Side-chain replacements in a minibinder against a Chloroflexota 4Fe-4S protein

The target is a 4Fe-4S domain-containing protein from Chloroflexota.

Target sequence: MLIEDYEIELFTPPWNPGGNRFAVRARFATNISKVLPYLNAVLPDAHYVPEMNTLMLKRGSLLIAFHPYEIAITDAPDRQEAERQLKPLIDLVNQTWQNRQEITPRLQSRPRPTHLAIYKLLPRTNCRQCGEATCYIFATKLMLSLKELEQCTPLFEPEYAAQFSALREMLTA

Starting binder sequence: SFSLAEFFKNNPAGKEFLKELESLIDTHASAEDFYKLFKKFKKKFKSPFERAWAYYQIKQVIEAIEQ

Here is the predicted structure of the unmutated complex.
């Protein structure tokens, strides 16, 4: 097994100080960076950052990160739930490592919609109804999840119904 | 999809990062400016989680610029 022994620590995450939500981390002596491309292959919703040796994902309200010497889960309602979610992730690492010969690793993050793909589906009128100077800037911010699609109010017009539907599908897939 | 704003909601360094990120986008900043932003905030973030998400966002925008 890649992770044999680990220590569990409860903490309040820095991005939610003073909240009623908890985080837990499992700390271990083995560097798990080598398993991350294999985890990226078997987890279709993973955000893999090879340059930081980190794989991240969201499961419902839980934010999950796999780091070289640590697995962290955030935004849990209590310690017991955070710990209960942690063990399956440890098991997943160990099972993925054991079965790695049957897995083609993904060395890079999965492709996501580009700002240009988004821009082509926007009205491109630069009307500024979304509050942005241009549709190109708005598309870039949509790509980064800094804005909501519904802020482009012209998309509610019937002439843009197909584009609006395509954008919704693209940004939620 | 995962919202960066929600991730950093109550983190003062995170809020500052997002404000500066949007400013660089608004001004059509260079890839070098985005790298400088990441380097500035890498030392301000207290967890590897924050650093990885910030790097991920910077990587996405730099790749978009260099297309």
């Amino acid at each position: 097994m890649l992770i044999e022994d680990y220590e569990i620590e409860l903490f309040t995450p820095p991005w939610n100080p003073g909240g009623n939500r908890f985080a837990v981390r499992a700390r271990f002596a083995t560097n798990i960076s080598k398993v991350l491309p294999y985890l990226n292959a078997v987890l279709p919703d993973a955000h893999y950052v090879p340059e930081m040796n980190t794989l991240m994902l969201k499961r419902g309200s839980l934010l999950i990160a796999f780091h070289p010497y640590e697995i962290a889960i955030t935004d849990a309602p209590d310690r017991q739930e955070a710990e209960r979610q942690l063990k399956p992730l440890i098991d997943l690492v160990n099972q993925t490592w054991q079965n790695r010969q049957e897995i083609t690793p993904r060395l890079q993050s999965r492709p996501r919609p580009t700002h240009l793909a988004i821009y082509k589906l926007l009205p491109r009128t630069n009307c500024r109804q979304c509050g942005e100077a241009t549709c190109y800037i708005f598309a870039t911010k949509l790509m980064l999840s800094l804005k909501e699609l519904e802020q482009c109010t012209p998309l509610f017009e019937p002439e843009y119904a197909a584009q609006f539907s395509a954008l919704r599908e693209m940004l939620t897939a | 999809s995962f919202s960066l704003a929600e991730f950093f909601k109550n983190n003062p360094a995170g809020k500052e990062f997002l404000k500066e990120l949007e400013s660089l986008i608004d001004t059509h900043a260079s890839a070098e400016d985005f790298y400088k932003l990441f380097k500035k905030f890498k030392k301000k973030f207290k967890s590897p989680f924050e650093r990885a998400w910030a790097y991920y966002q910077i990587k996405q925008v730099i790749e978009a610029i260099e297309q």

All structures here are computer models, and every binding outcome is predicted from them rather than measured.

The first variant, F7A/Y56F, leaves predicted binding essentially unchanged from the starting design. In the binder's first helix, A7 keeps the contact that F7 makes with target W15 but loses target L63. In the fourth helix, F56 still lies against target H47 and V49, although without the tyrosine hydroxyl it gives up hydrogen bonds to target H47 and R112. Those bonds seem dispensable while the ring remains. The starting design stays the incumbent, the best so far and the base for each new variant.

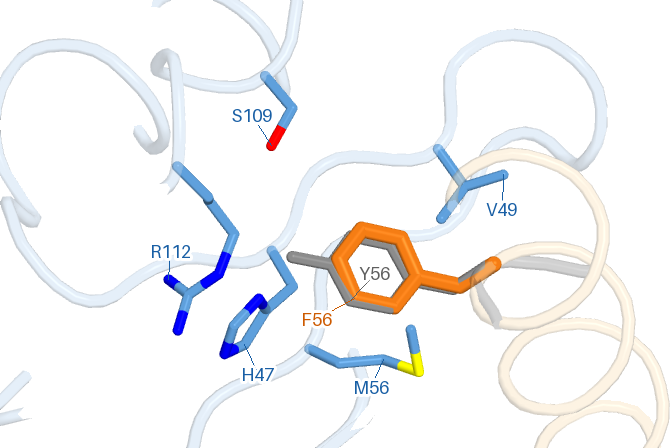
Y56F near target H47, V49 and R112, with the old side chain in gray, the new one in orange and target residues in blue. These views use one predicted model apiece and draw its polar contacts as dashes; the text follows the consensus of the predictions, so the two can differ.

With P48L, in the fourth helix, predicted binding is about unchanged. Proline and leucine both rest against target H67, so the larger side chain finds no new partner. The incumbent keeps its proline.

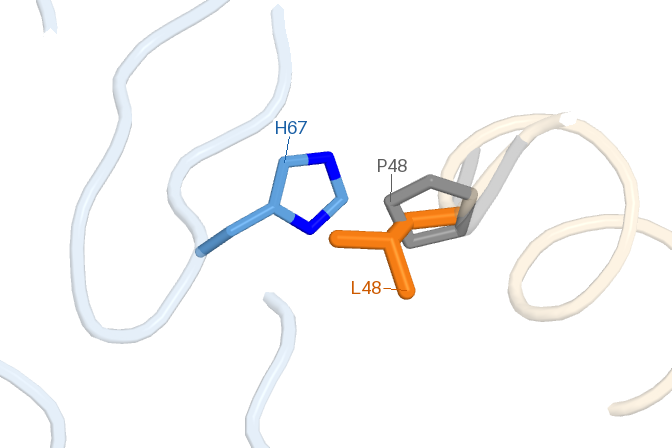
P48L beside target H67.

N10Q/Q60R improves predicted binding. In the first helix, N10 only grazes the target loop from P14 to P17, whereas the longer Q10 settles against W15. In the fourth helix, Q60 is similarly distant from the target, but R60 lies along target R112 and M143 and hydrogen-bonds to the backbone of P113 and M143. Arginine's reach and its several hydrogen-bond donors suit exposed backbone carbonyls. Elsewhere, binder E22 gains a salt bridge to target K147, and binder Y56 loses its bond to target R112. Either replacement could be responsible for the improvement, and both enter the new incumbent.

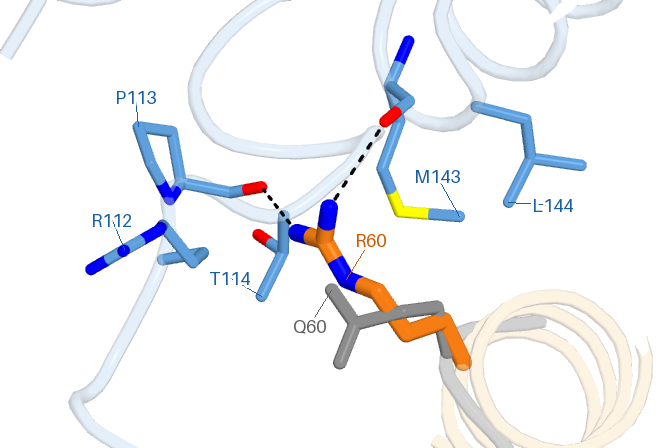
Q60R with target R112, P113, M143 and L144.

Predicted binding is essentially unchanged by F2L/S3G, in the binder's N-terminal loop. F2 touches target K58, S61 and L63 and makes a backbone hydrogen bond to K58, while L2 only brushes K58 and L63. Binder position 3 has little contact as either serine or glycine. The lost packing apparently matters little, and the incumbent stands.

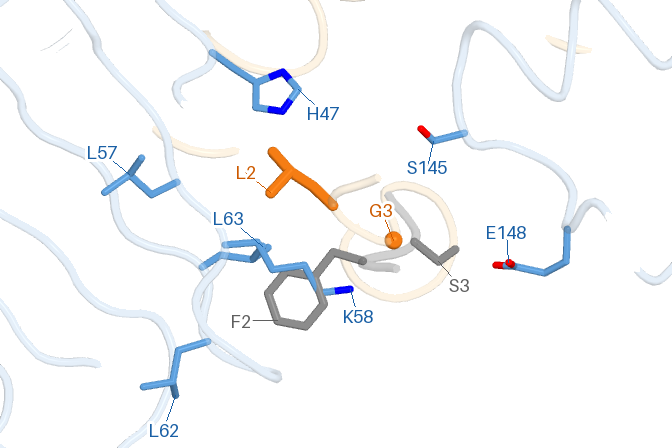
F2L/S3G near target K58, L63, S145 and E148.

F2L alone also leaves predicted binding about unchanged. The leucine sits at the fringe of target K58 and S61, without the phenylalanine's packing or backbone bond. This suggests that the glycine in the previous variant is not masking a substantial effect. F2 is retained.

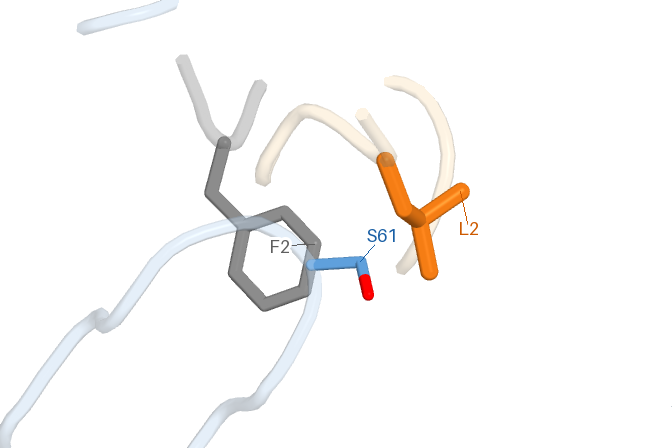
F2L near target S61, with the old binder laid onto the new pose.

For A52S, in the fourth helix, predicted binding is much the same. Serine preserves alanine's contacts with the target strand residues T54 and M56 and adds a hydrogen bond to T54. A new bond need not bring a net gain, perhaps because the hydroxyl must shed water to form it. The incumbent keeps alanine.

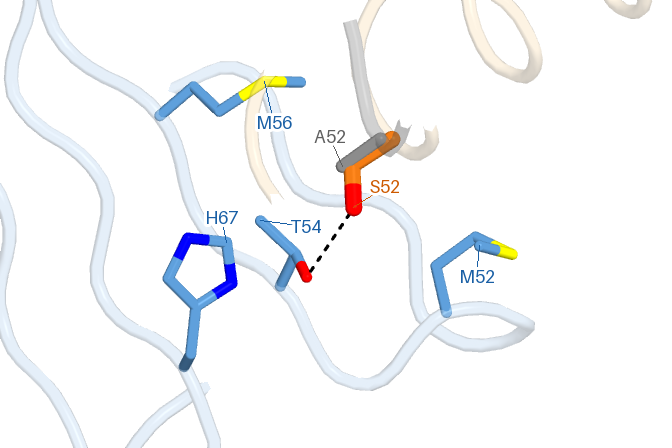
A52S against target T54 and M56.

W53I/R60E, both in the fourth helix, greatly reduces predicted binding. The broad ring of W53 covers target H47, M56 and K58, whereas I53 reaches only target L63. E60 forms a salt bridge with target R112 but loses arginine's packing and, being unable to donate hydrogen bonds, its links to the backbone of target P113 and M143. Pairing opposite charges does not rescue this variant, though the damage cannot be divided between the replacements. Neither is kept.

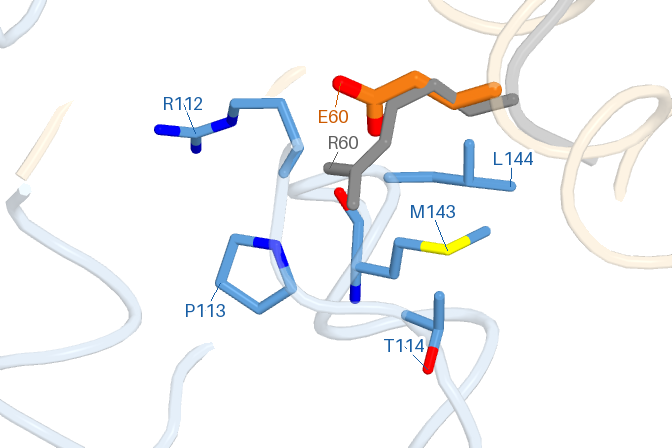
R60E with target R112, P113 and M143.

A5S, in the first helix, leaves predicted binding practically unchanged. Both small side chains merely skim target S145 and L146, so the hydroxyl has little to act on. The incumbent remains.

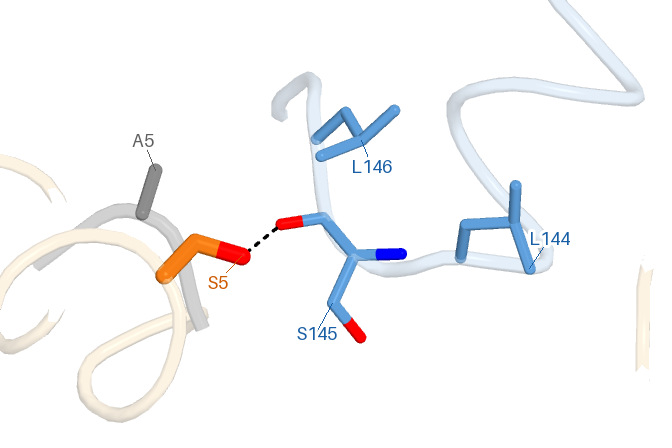
A5S near target S145 and L146.

With A64R, late in the fourth helix, predicted binding is reduced. Alanine fits against the target helix residues H115 and M143. Arginine keeps H115 and hydrogen-bonds to target T140, but loses M143, and the salt bridge from binder E22 to target K147 also disappears. A long, charged side chain may be hard to accommodate where a methyl group sits snugly. A64 stays.

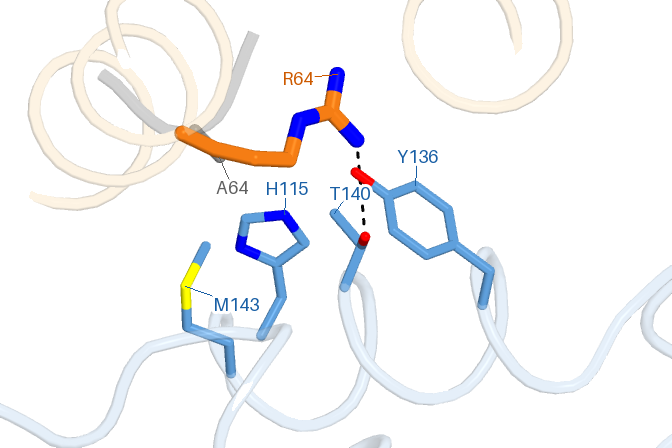
A64R among target H115, T140 and M143.

Predicted binding is improved by F49M, in the fourth helix. Both residues lie on the target strand residues L63, I64, A65 and T74, but methionine exchanges a contact with M56 for one with A72. Its flexible, unbranched chain may follow this largely nonpolar surface better than a rigid ring. The effects spread: binder L4 gains packing and a backbone-to-backbone hydrogen bond with target S145, and binder L18 meets target L146. Meanwhile binder E22 loses its bridge to target K147, and binder R60 loses its packing on target R112 and its bond to M143. M49 joins Q10 and R60 in the incumbent.

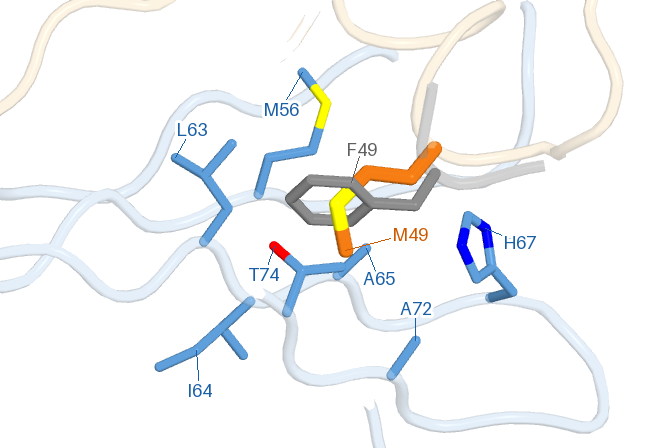
F49M over target L63, I64, A65, A72 and T74.

R51Y, in the same helix, leaves predicted binding about unchanged. Either side chain leans on target M52, which suggests that this contact needs neither a charge nor a ring in particular. Binder Y55 gains a hydrogen bond to target E51, while binder A52 loses touch with target T54. R51 is retained.

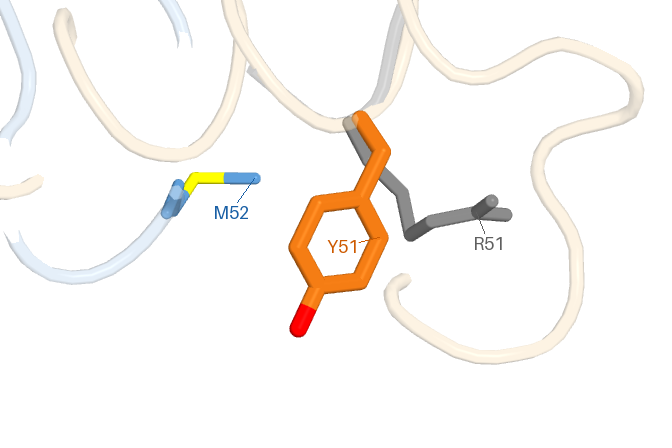
R51Y beside target M52.

E22D/Y56T reduces predicted binding. In the second helix, D22 preserves the salt bridge to target K141, remains close to the like charge of target E132 and adds contact with target L146. T56 hydrogen-bonds to target H47 but no longer reaches V49 or M56 as tyrosine does. Since phenylalanine is tolerated here in the first variant, losing the ring is a plausible cause, although the shorter acid at position 22 may contribute. The incumbent is kept.

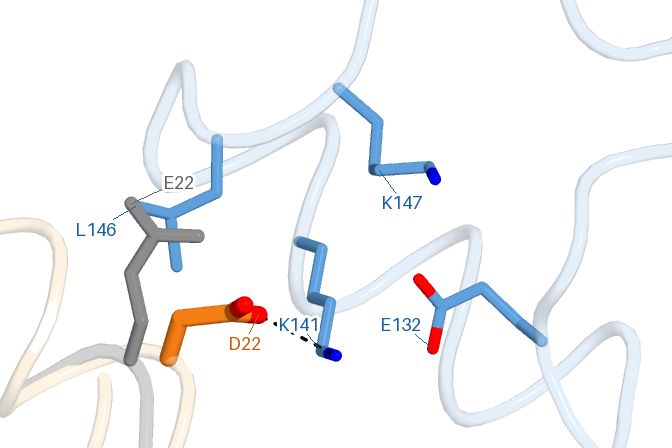
E22D with target E132, K141 and L146.

Under S1Y/A52W, predicted binding is sharply reduced. At the binder's N-terminus, tyrosine hydrogen-bonds to target E148 just as serine does. W52 extends beyond alanine's partners, target T54 and M56, onto H47, V49 and M52, but its neighbor, binder W53, loses H47, and binder L4 and L18 lose links to target S145 and L146. A site that accepts alanine and serine may be too tight for tryptophan, though Y1 cannot be excluded as a cause. Both replacements are dropped.

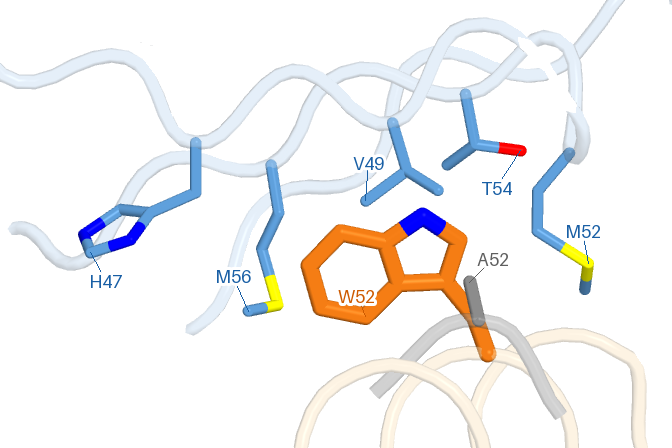
A52W among target H47, V49, M52, T54 and M56.

Q10Y/M49I gives reduced predicted binding. Y10 moves onto target N16, giving up the packing and backbone hydrogen bond that Q10 has with target W15. I49 holds target L63 and A65 and picks up W15, but loses I64, A72 and T74. Branched isoleucine probably lacks methionine's reach across the strands, yet both positions lose contacts and either could explain the result. The incumbent keeps Q10 and M49.

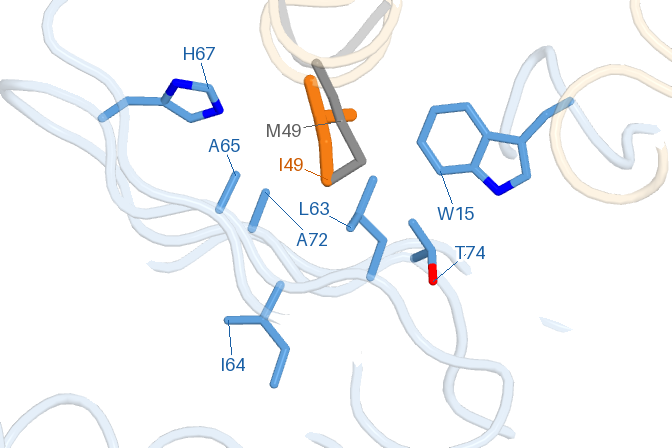
M49I with target W15, L63, A65, A72 and T74.

W53D on its own greatly reduces predicted binding. Aspartate scarcely reaches target M56, leaving the surface across H47, M56 and K58 without its tryptophan cover. Binder F2 shifts onto target H47 and M56, evidently without compensating. This single replacement shows the importance of W53 in the model, and suggests that isoleucine accounts for at least part of the loss in W53I/R60E. Tryptophan stays.

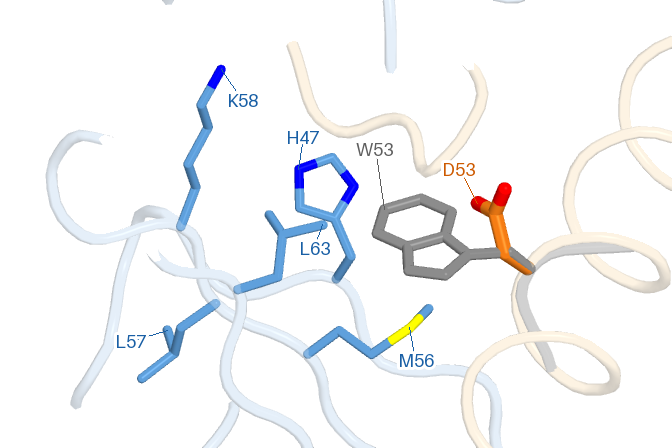
W53D near target H47, M56 and K58.

F2L, now on the incumbent containing M49, leaves predicted binding essentially unchanged. Here leucine keeps phenylalanine's contacts with target S61 and L63, and the backbone hydrogen bond moves from target K58 to G60. Different arrangements with similar outcomes point to an adaptable binder terminus. F2 remains.

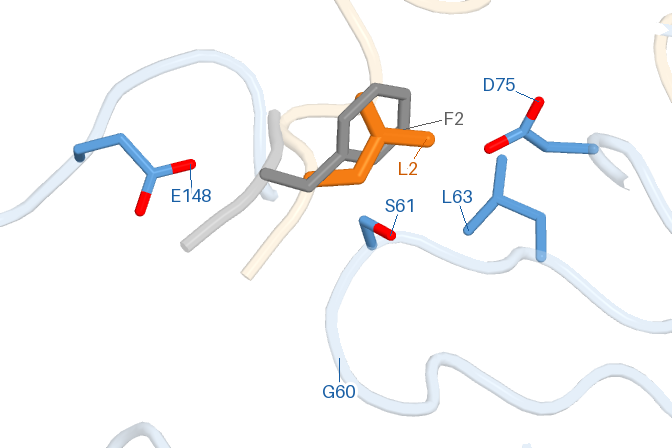
F2L near target G60, S61 and L63.

Predicted binding is reduced with I25M, in the second helix. Isoleucine sits against target T140 and K141, while methionine keeps T140 and trades K141 for L144. Binder S1 also loses its hydrogen bond to target E148, and binder L4 its backbone bond to target S145. The compact, branched residue may seat better on this target helix, but the local contacts alone do not explain the difference. I25 is retained.

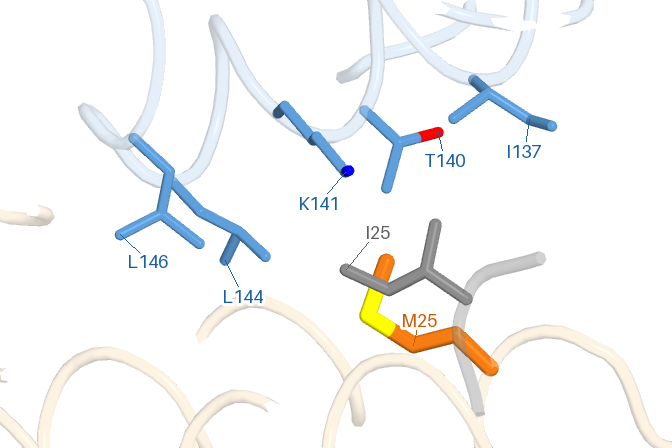
I25M against target T140, K141 and L144.

L4Q/A64R causes a large reduction in predicted binding. In the first helix, L4 spans target L63 and S145 and bonds to the S145 backbone, whereas polar Q4 makes only glancing contacts. R64 again leaves target M143 for H115 and T140. The drop exceeds that for A64R alone, hinting that the nonpolar leucine matters, though that comparison involves an earlier incumbent. Neither replacement is kept.

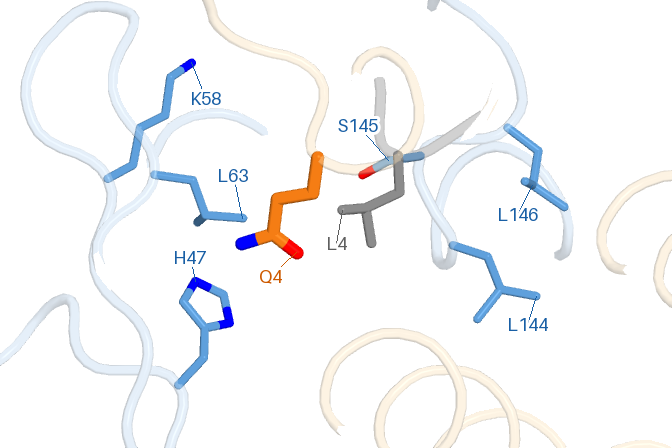
L4Q near target H47, L63 and S145.

The best design overall is therefore N10Q/F49M/Q60R. Its predicted binding is greatly improved over the start, and its interface is modeled with confidence.

Final binder sequence: SFSLAEFFKQNPAGKEFLKELESLIDTHASAEDFYKLFKKFKKKFKSPMERAWAYYQIKRVIEAIEQ

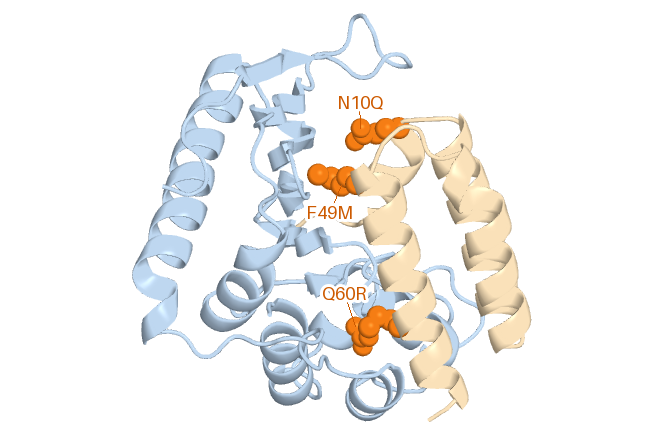
The final complex, with the target in pale blue, the binder in pale orange and side chains that differ from the start as orange spheres.

The predictions favor a binder whose fourth helix covers the target's strands with well-fitted side chains. The clearest preferences are tryptophan at binder position 53, over target H47, M56 and K58, and methionine at 49, reaching from target L63 to A72 and T74. An aromatic ring at 56 and a small residue at 52 also appear preferred, on evidence that partly comes from paired replacements.

Around that core, the models favor isoleucine at binder position 25 against target T140 and K141, alanine at 64 against target M143, and probably leucine at 4. Glutamine at 10, on target W15, and arginine at 60, bonded to the target backbone at P113, are favored as a pair. Binder E22 and D26 form salt bridges with target K141, although their necessity is untested. Binder positions 2, 5, 48 and 51 tolerate the replacements tried. The predictions argue against shrinking or charging position 53, putting bulk at 52 or 64, and giving up fitted packing for an extra hydrogen bond or salt bridge.